# Side-chain changes in a minibinder against a thioredoxin domain-containing protein

The target was a thioredoxin domain-containing protein from Archangiaceae.

Target sequence: MSSKSSLDVSLTVLDPPGGWINAPVHVHDLHGRPVLLYFWTERFASSQSQFPRLQSLVREFIPRGLQVIGVHVPMKGQAPDQAMDTNDIEATVKRLGFHHPVAVDDCSIAQAYGVRGTPAYLVFDESLKLRLRVMGDESLEEVLRPLLERLTSAESTAGASAP

Starting minibinder sequence: GPEYYSLNFTIEFPEDYVKSASSSERLRILNVSKAYKEFNKIADKDNLVPRKDALKVLKKYLGISAKEVDELSKKPSLNSILSFFLYYVFYKP

Co-folded model of the target and the binder:
């Protein structure tokens, strides 16, 4: 695919219009450790199987040096009663047990990173270069594991900030 | 094994990264791209591929045998076409 977007480049800009839940992220501070950037909506969050598996994966890899950033994306063309404000999103993040940063997007971040559907997972290496983008309905925790294991080897976690 | 495998996913390795990757990694990613195209041609209207057809594509393009699929599938989350692609790129000798 040939693209004029930032799809094939580094993680360089992450300025959520709706702000941050938990802690803000400054992209410059991410360099040196791999990043999982995942995009979700409340419809995906209501899935009975996917978030517990993702949460388990995140809890395993954060101590190993993975930096995890969630991005809540509003749902277009959905029933009006499915719209969430920031308080609803924050309550959902707490209920799911996510302690990592979550950006509140208006679709501009998703568009900048080539995300056209959720769930979506973007894995960046320690130089903030994109290594993999996947989108789909499937449980993804074990399909991401080979790449996450490679990027968080014992040598690459030396000197990492604890989350 | 399952009677069918799902193709309800997308996967992309960025072109700029692929150009900078080693010759071995580029070849593996290219072979995954070829397998992915073939899976999309043979998937039914529900994005399902019969097991026998999936095994043929995995063997032809990625050299993954039916025995190897069975071994990977001992872990429940490693029994999908996407997981076989990532195993091939990152782990298979």

All structures and binding outcomes here were computed rather than measured, and experiments might show otherwise.

## Trial 1

The binder changes p.Asp16Pro and p.Leu86Arg came together. Asp16, in helix 1, lay against the like-charged target Asp8; Leu86, in helix 5, rested on target Leu132 and Val143. The variant's predicted affinity was far lower than that of the starting design, which remained the running best. No reliable binding pose emerged. Arginine probably put charge into a nonpolar contact, although proline could also have disturbed helix 1.

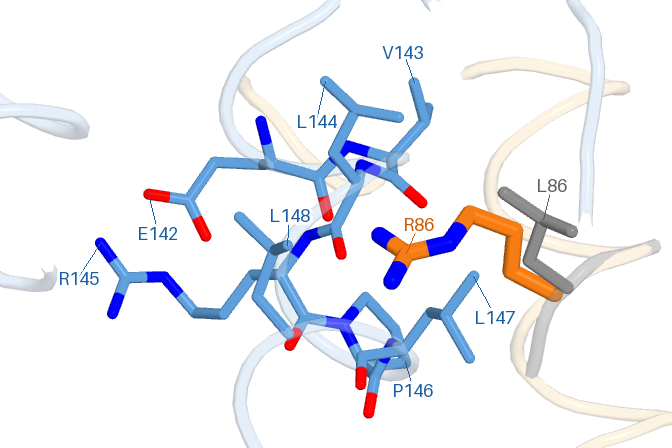
The p.Leu86Arg change overlaid on the earlier pose, with the old side chain gray, the new one orange, and target residues, including Val143 and Leu144, blue. Throughout, dashed lines are the polar contacts of just the one model drawn; the text follows the consensus of the predictions, so the two can differ.

## Trial 2

Alone, p.Leu86Tyr replaced the same leucine facing target Leu132 and Val143. Affinity was estimated to be far below that of the running best. The complex could not be modelled with confidence, suggesting that a rigid ring with a polar tip fitted this patch poorly.

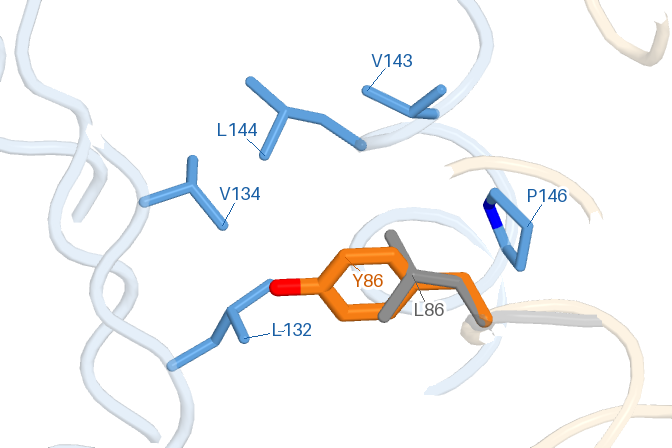
The p.Leu86Tyr change overlaid on the earlier pose, beside target Leu132, Val134 and Val143.

## Trial 3

The changes p.Phe13Asp and p.Tyr17Gln removed two aromatic rings. The loop residue Phe13 had touched target Leu132, while Tyr17, in helix 1, had lain against target Arg131 and hydrogen-bonded to it. Together they greatly weakened predicted binding. No dependable pose remained. Lost ring packing was a likely cause, but the two effects could not be separated.

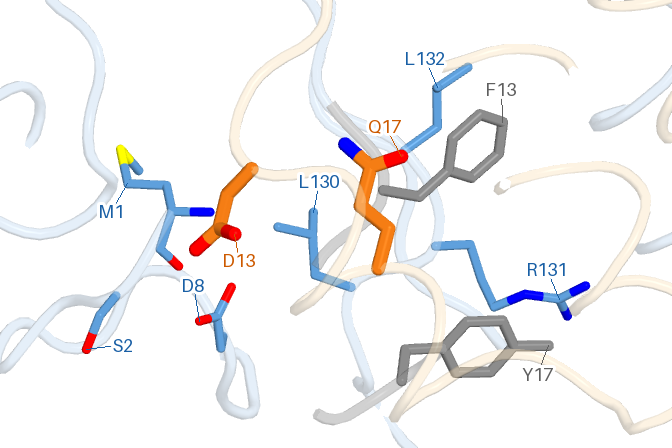
The p.Phe13Asp and p.Tyr17Gln changes overlaid on the earlier pose, near target Arg131 and Leu132.

## Trial 4

This trial combined p.Ile11Lys and p.Leu78Pro. Ile11, in strand 2, sat against target Leu132 and Val134; the loop residue Leu78 had no lasting target contact. When binding was computed, the variant bound far less strongly than the running best. Its placement was uncertain. Burying lysine's charge among nonpolar side chains was plausibly costly, though proline might also have distorted the loop.

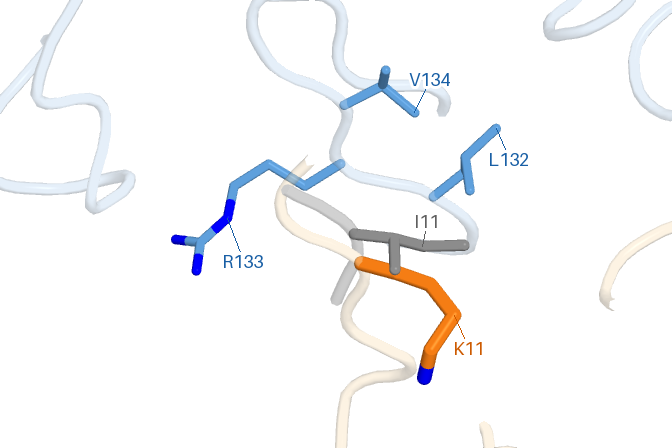
The p.Ile11Lys change beside target Leu132, Arg133 and Val134.

## Trial 5

In helix 5, p.Phe90Tyr added a hydroxyl to a ring that contacted target Pro146, Leu147 and Arg150. Predicted affinity was far higher, and the variant became the running best. Tyr90 kept the same partners, while binder Glu12 gained packing against target Leu7 and Arg133 and a salt bridge to target Arg116. The hydroxyl may have suited the polar surroundings of Arg150, but the local contacts did not explain so large a gain.

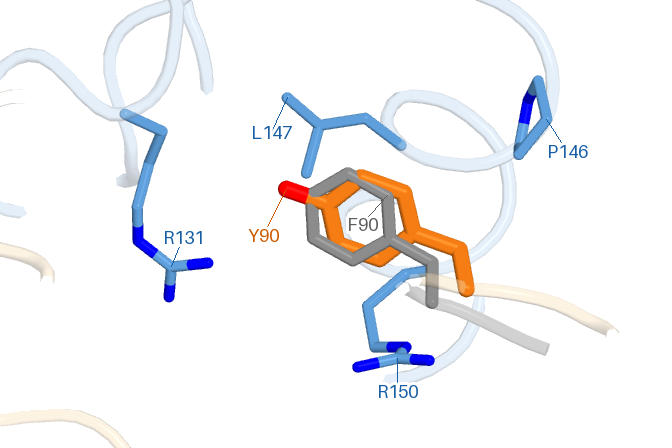
The p.Phe90Tyr change beside target Pro146, Leu147 and Arg150.

## Trial 6

Next came p.Glu25Asp and p.Tyr91Phe. In the running best, Glu25 of helix 2 formed a salt bridge with target Arg150, and Tyr91 of helix 5 leaned on target Pro146. Affinity was estimated to be close to that of the running best, and neither change was kept. Asp25 preserved the bridge, whereas Phe91 made no persistent contact. The shorter acid apparently sufficed, and ring packing at position 91 seemed dispensable.

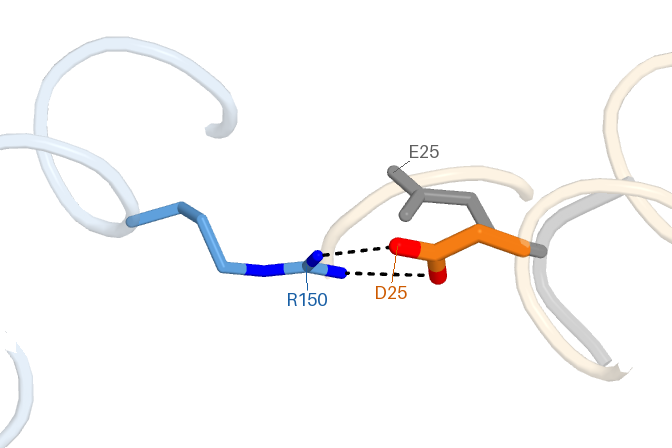
The p.Glu25Asp change beside target Arg150.

## Trial 7

The changes p.Leu78Met and p.Tyr91Glu replaced a loop leucine that grazed target Glu142 and the tyrosine on target Pro146. The pair improved predicted binding and was carried forward. Met78 had no regular target partner, and Glu91 still lay against Pro146. Glutamate's methylene groups may have supplied that packing while its charge faced water, but the contacts neither explained the gain nor assigned it to one change.

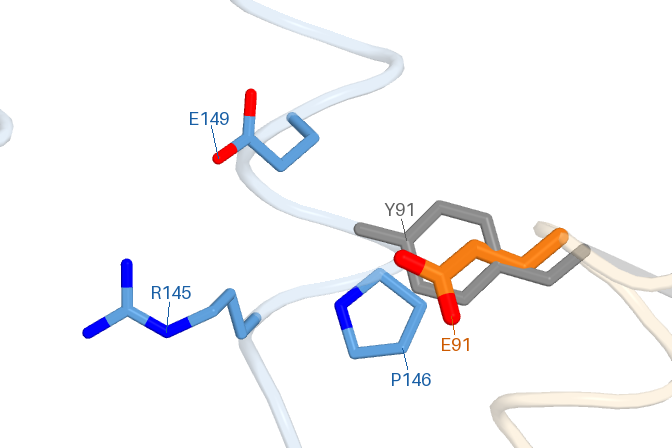
The p.Tyr91Glu change beside target Arg145, Pro146 and Glu149.

## Trial 8

With p.Leu86Met, a flexible side chain replaced the leucine now touching target Leu132, Val143 and Leu144. In the calculation, the variant bound about as strongly as the running best, which was retained. Met86 reached Leu132 and Val143 but not Leu144. Being nonpolar and near leucine in size, it presumably fitted where tyrosine had not.

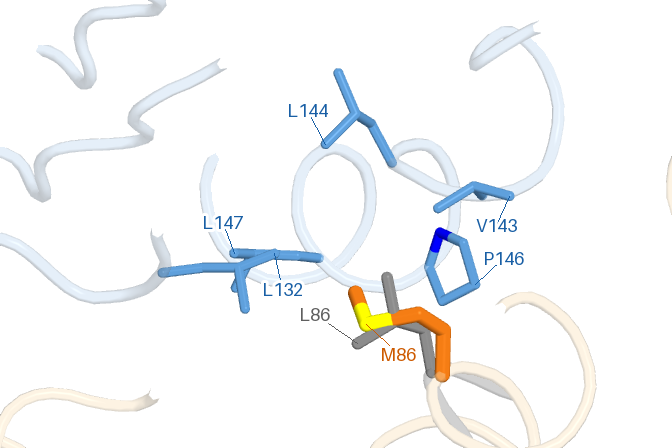
The p.Leu86Met change beside target Leu132, Val143 and Leu144.

## Trial 9

The change p.Val89His affected a helix 5 valine that only brushed target Arg150. Predicted affinity was far lower than that of the running best. His89 made the same marginal contact, leaving the loss unexplained at the interface. The larger, more polar ring might have upset the binder's own packing.

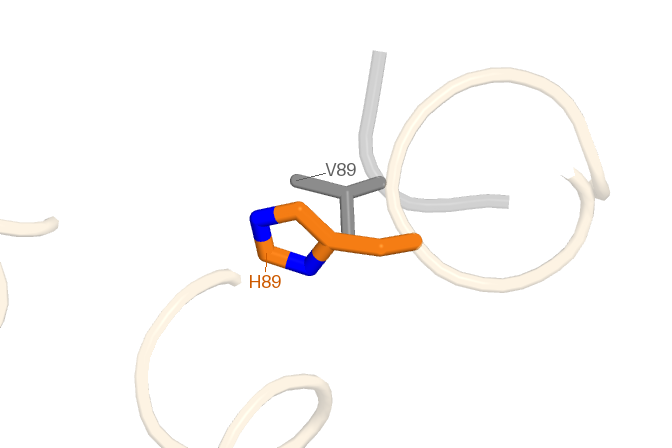
The p.Val89His change, with no target residue near enough to be drawn.

## Trial 10

The change p.Phe13Trp enlarged the loop ring resting on target Leu132. Estimated affinity stayed near that of the running best, and phenylalanine was retained. Trp13 still met Leu132; binder Tyr17 gained a hydrogen bond to target Arg131, and binder Asp16 was no longer close to target Asp8. Either aromatic ring appeared able to cover the leucine.

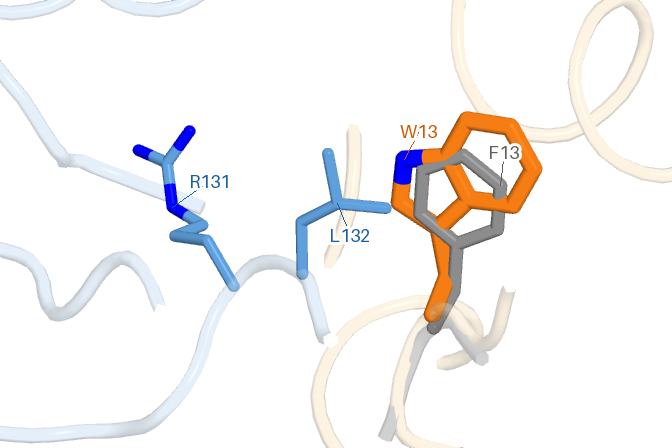
The p.Phe13Trp change beside target Arg131 and Leu132.

## Trial 11

This trial paired p.Thr10Val with p.Pro14Leu. Thr10, in strand 2, shared a backbone hydrogen bond with target Met135, and Pro14, in the following loop, nestled against target Leu130 and Arg131. The pair sharply weakened predicted binding. No trustworthy pose was obtained. Because valine suits strands and can make the same backbone bond, loss of proline's rigidity was the likelier cause, though it was not tested alone.

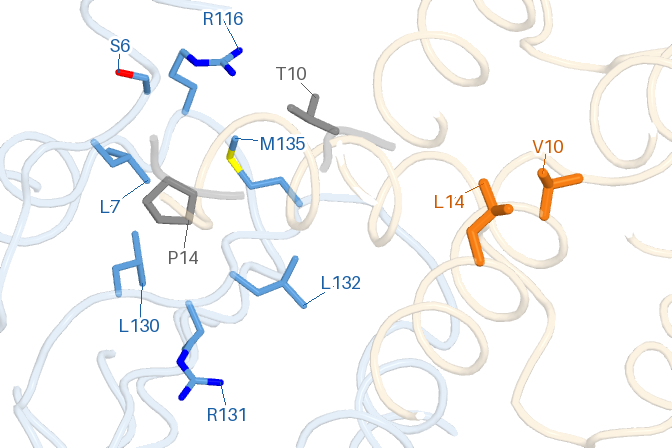
The p.Thr10Val and p.Pro14Leu changes overlaid on the earlier pose, near target Leu130, Arg131 and Met135.

## Trial 12

The changes were p.Glu12Lys and p.Ser83Gln. Glu12, in strand 2, held target Arg133 through backbone hydrogen bonding, packing and a salt bridge; Ser83, in helix 5, skimmed target Val143. As modelled, the variant bound less strongly than the running best. Lys12 kept the backbone bond and packing but set a positive charge beside Arg133, while Gln83 settled against Val143. Binder Ser77 and Glu91 lost contact with target Glu142 and Pro146, respectively, and binder Asp16 moved away from target Asp8. Charge repulsion was a plausible cause, although glutamine could have contributed.

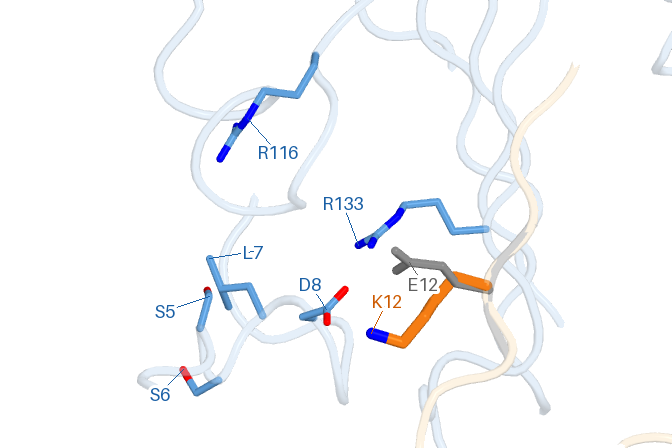
The p.Glu12Lys change beside target Arg116 and Arg133.

## Trial 13

Here p.Ile11Phe accompanied p.Glu25Leu. Ile11 had fitted against target Leu132 and Val134, and Glu25 had paired with target Arg150. Affinity was estimated to be lower than that of the running best. Phe11 made only glancing contact with target Leu132, Arg133 and Val134, Leu25 had no stable partner, and binder Tyr90 lost a backbone hydrogen bond to Arg150. Poorer strand packing, the missing salt bridge, or both could have been responsible.

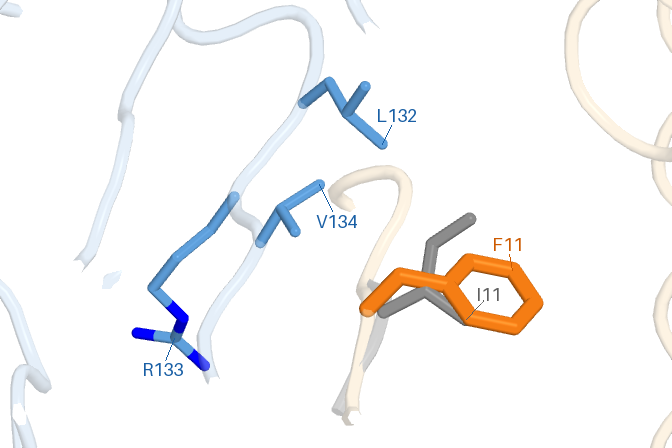
The p.Ile11Phe change beside target Leu132, Arg133 and Val134.

## Trial 14

In helix 5, p.Leu82Tyr replaced a leucine seated against target Val134 and Val143. Compared with the running best, the variant had far lower predicted affinity. It could not be placed reliably on the target. As at binder position 86, tyrosine was probably too bulky or polar for the space.

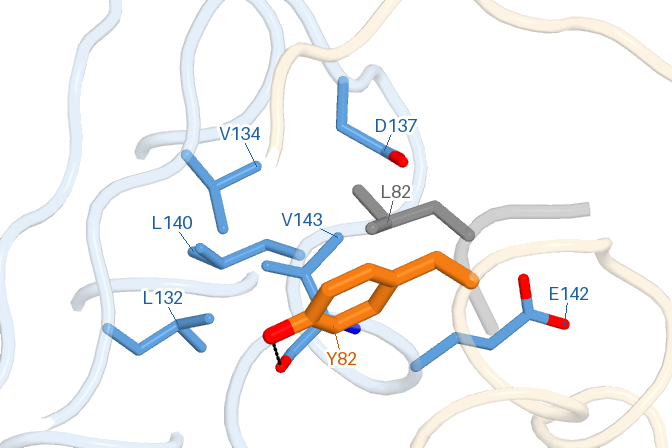
The p.Leu82Tyr change beside target Val134, Leu140 and Val143.

## Trial 15

The changes p.Ser33Arg and p.Ser77Gly replaced two serines. Ser33, in helix 2, had no sustained target contact, whereas the loop residue Ser77 lay against target Glu142. The pair improved predicted binding and was kept. Arg33 likewise found no steady partner, Gly77 lightly touched target Arg53, Glu142 and Val143, and binder Glu91 lost its contact with target Pro146. Glycine may have relaxed the loop, or arginine stabilized its helix; the contacts did not settle the matter.

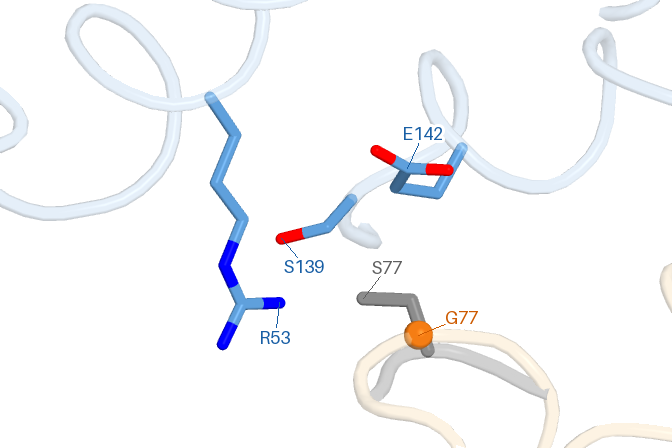
The p.Ser77Gly change beside target Arg53, Ser139 and Glu142.

## What the predictions favored

The best design overall carried p.Ser33Arg, p.Ser77Gly, p.Leu78Met, p.Phe90Tyr and p.Tyr91Glu. Its interface was modelled with confidence, and its predicted binding was far better than that of the starting design.

Final sequence: GPEYYSLNFTIEFPEDYVKSASSSERLRILNVRKAYKEFNKIADKDNLVPRKDALKVLKKYLGISAKEVDELSKKPGMNSILSFFLYYVYEKP

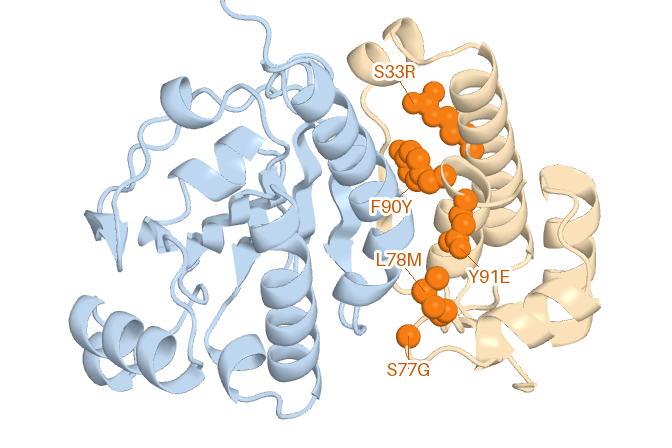
The final complex, with the target pale blue, the binder pale orange, and side chains differing from the start as orange spheres.

The predictions favored a binder strand whose backbone paired, at positions 10 and 12, with target Met135 and Arg133. Along this segment they favored isoleucine at 11, an acid at 12, an aromatic ring at 13 and proline at 14, supported by Tyr17 against target Arg131 and an acid at 25 near target Arg150. Most of these preferences rested on paired changes.

In helix 5, they favored medium-sized nonpolar side chains at 82 and 86, covering target Leu132, Val134 and Val143, and tyrosine at 90 against target Pro146, Leu147 and Arg150. They disfavored tyrosine at 82 or 86 and histidine at 89. Less directly, they argued against charge at 11, 13 or 86, a bulky ring at 11, and a positive charge facing target Arg133.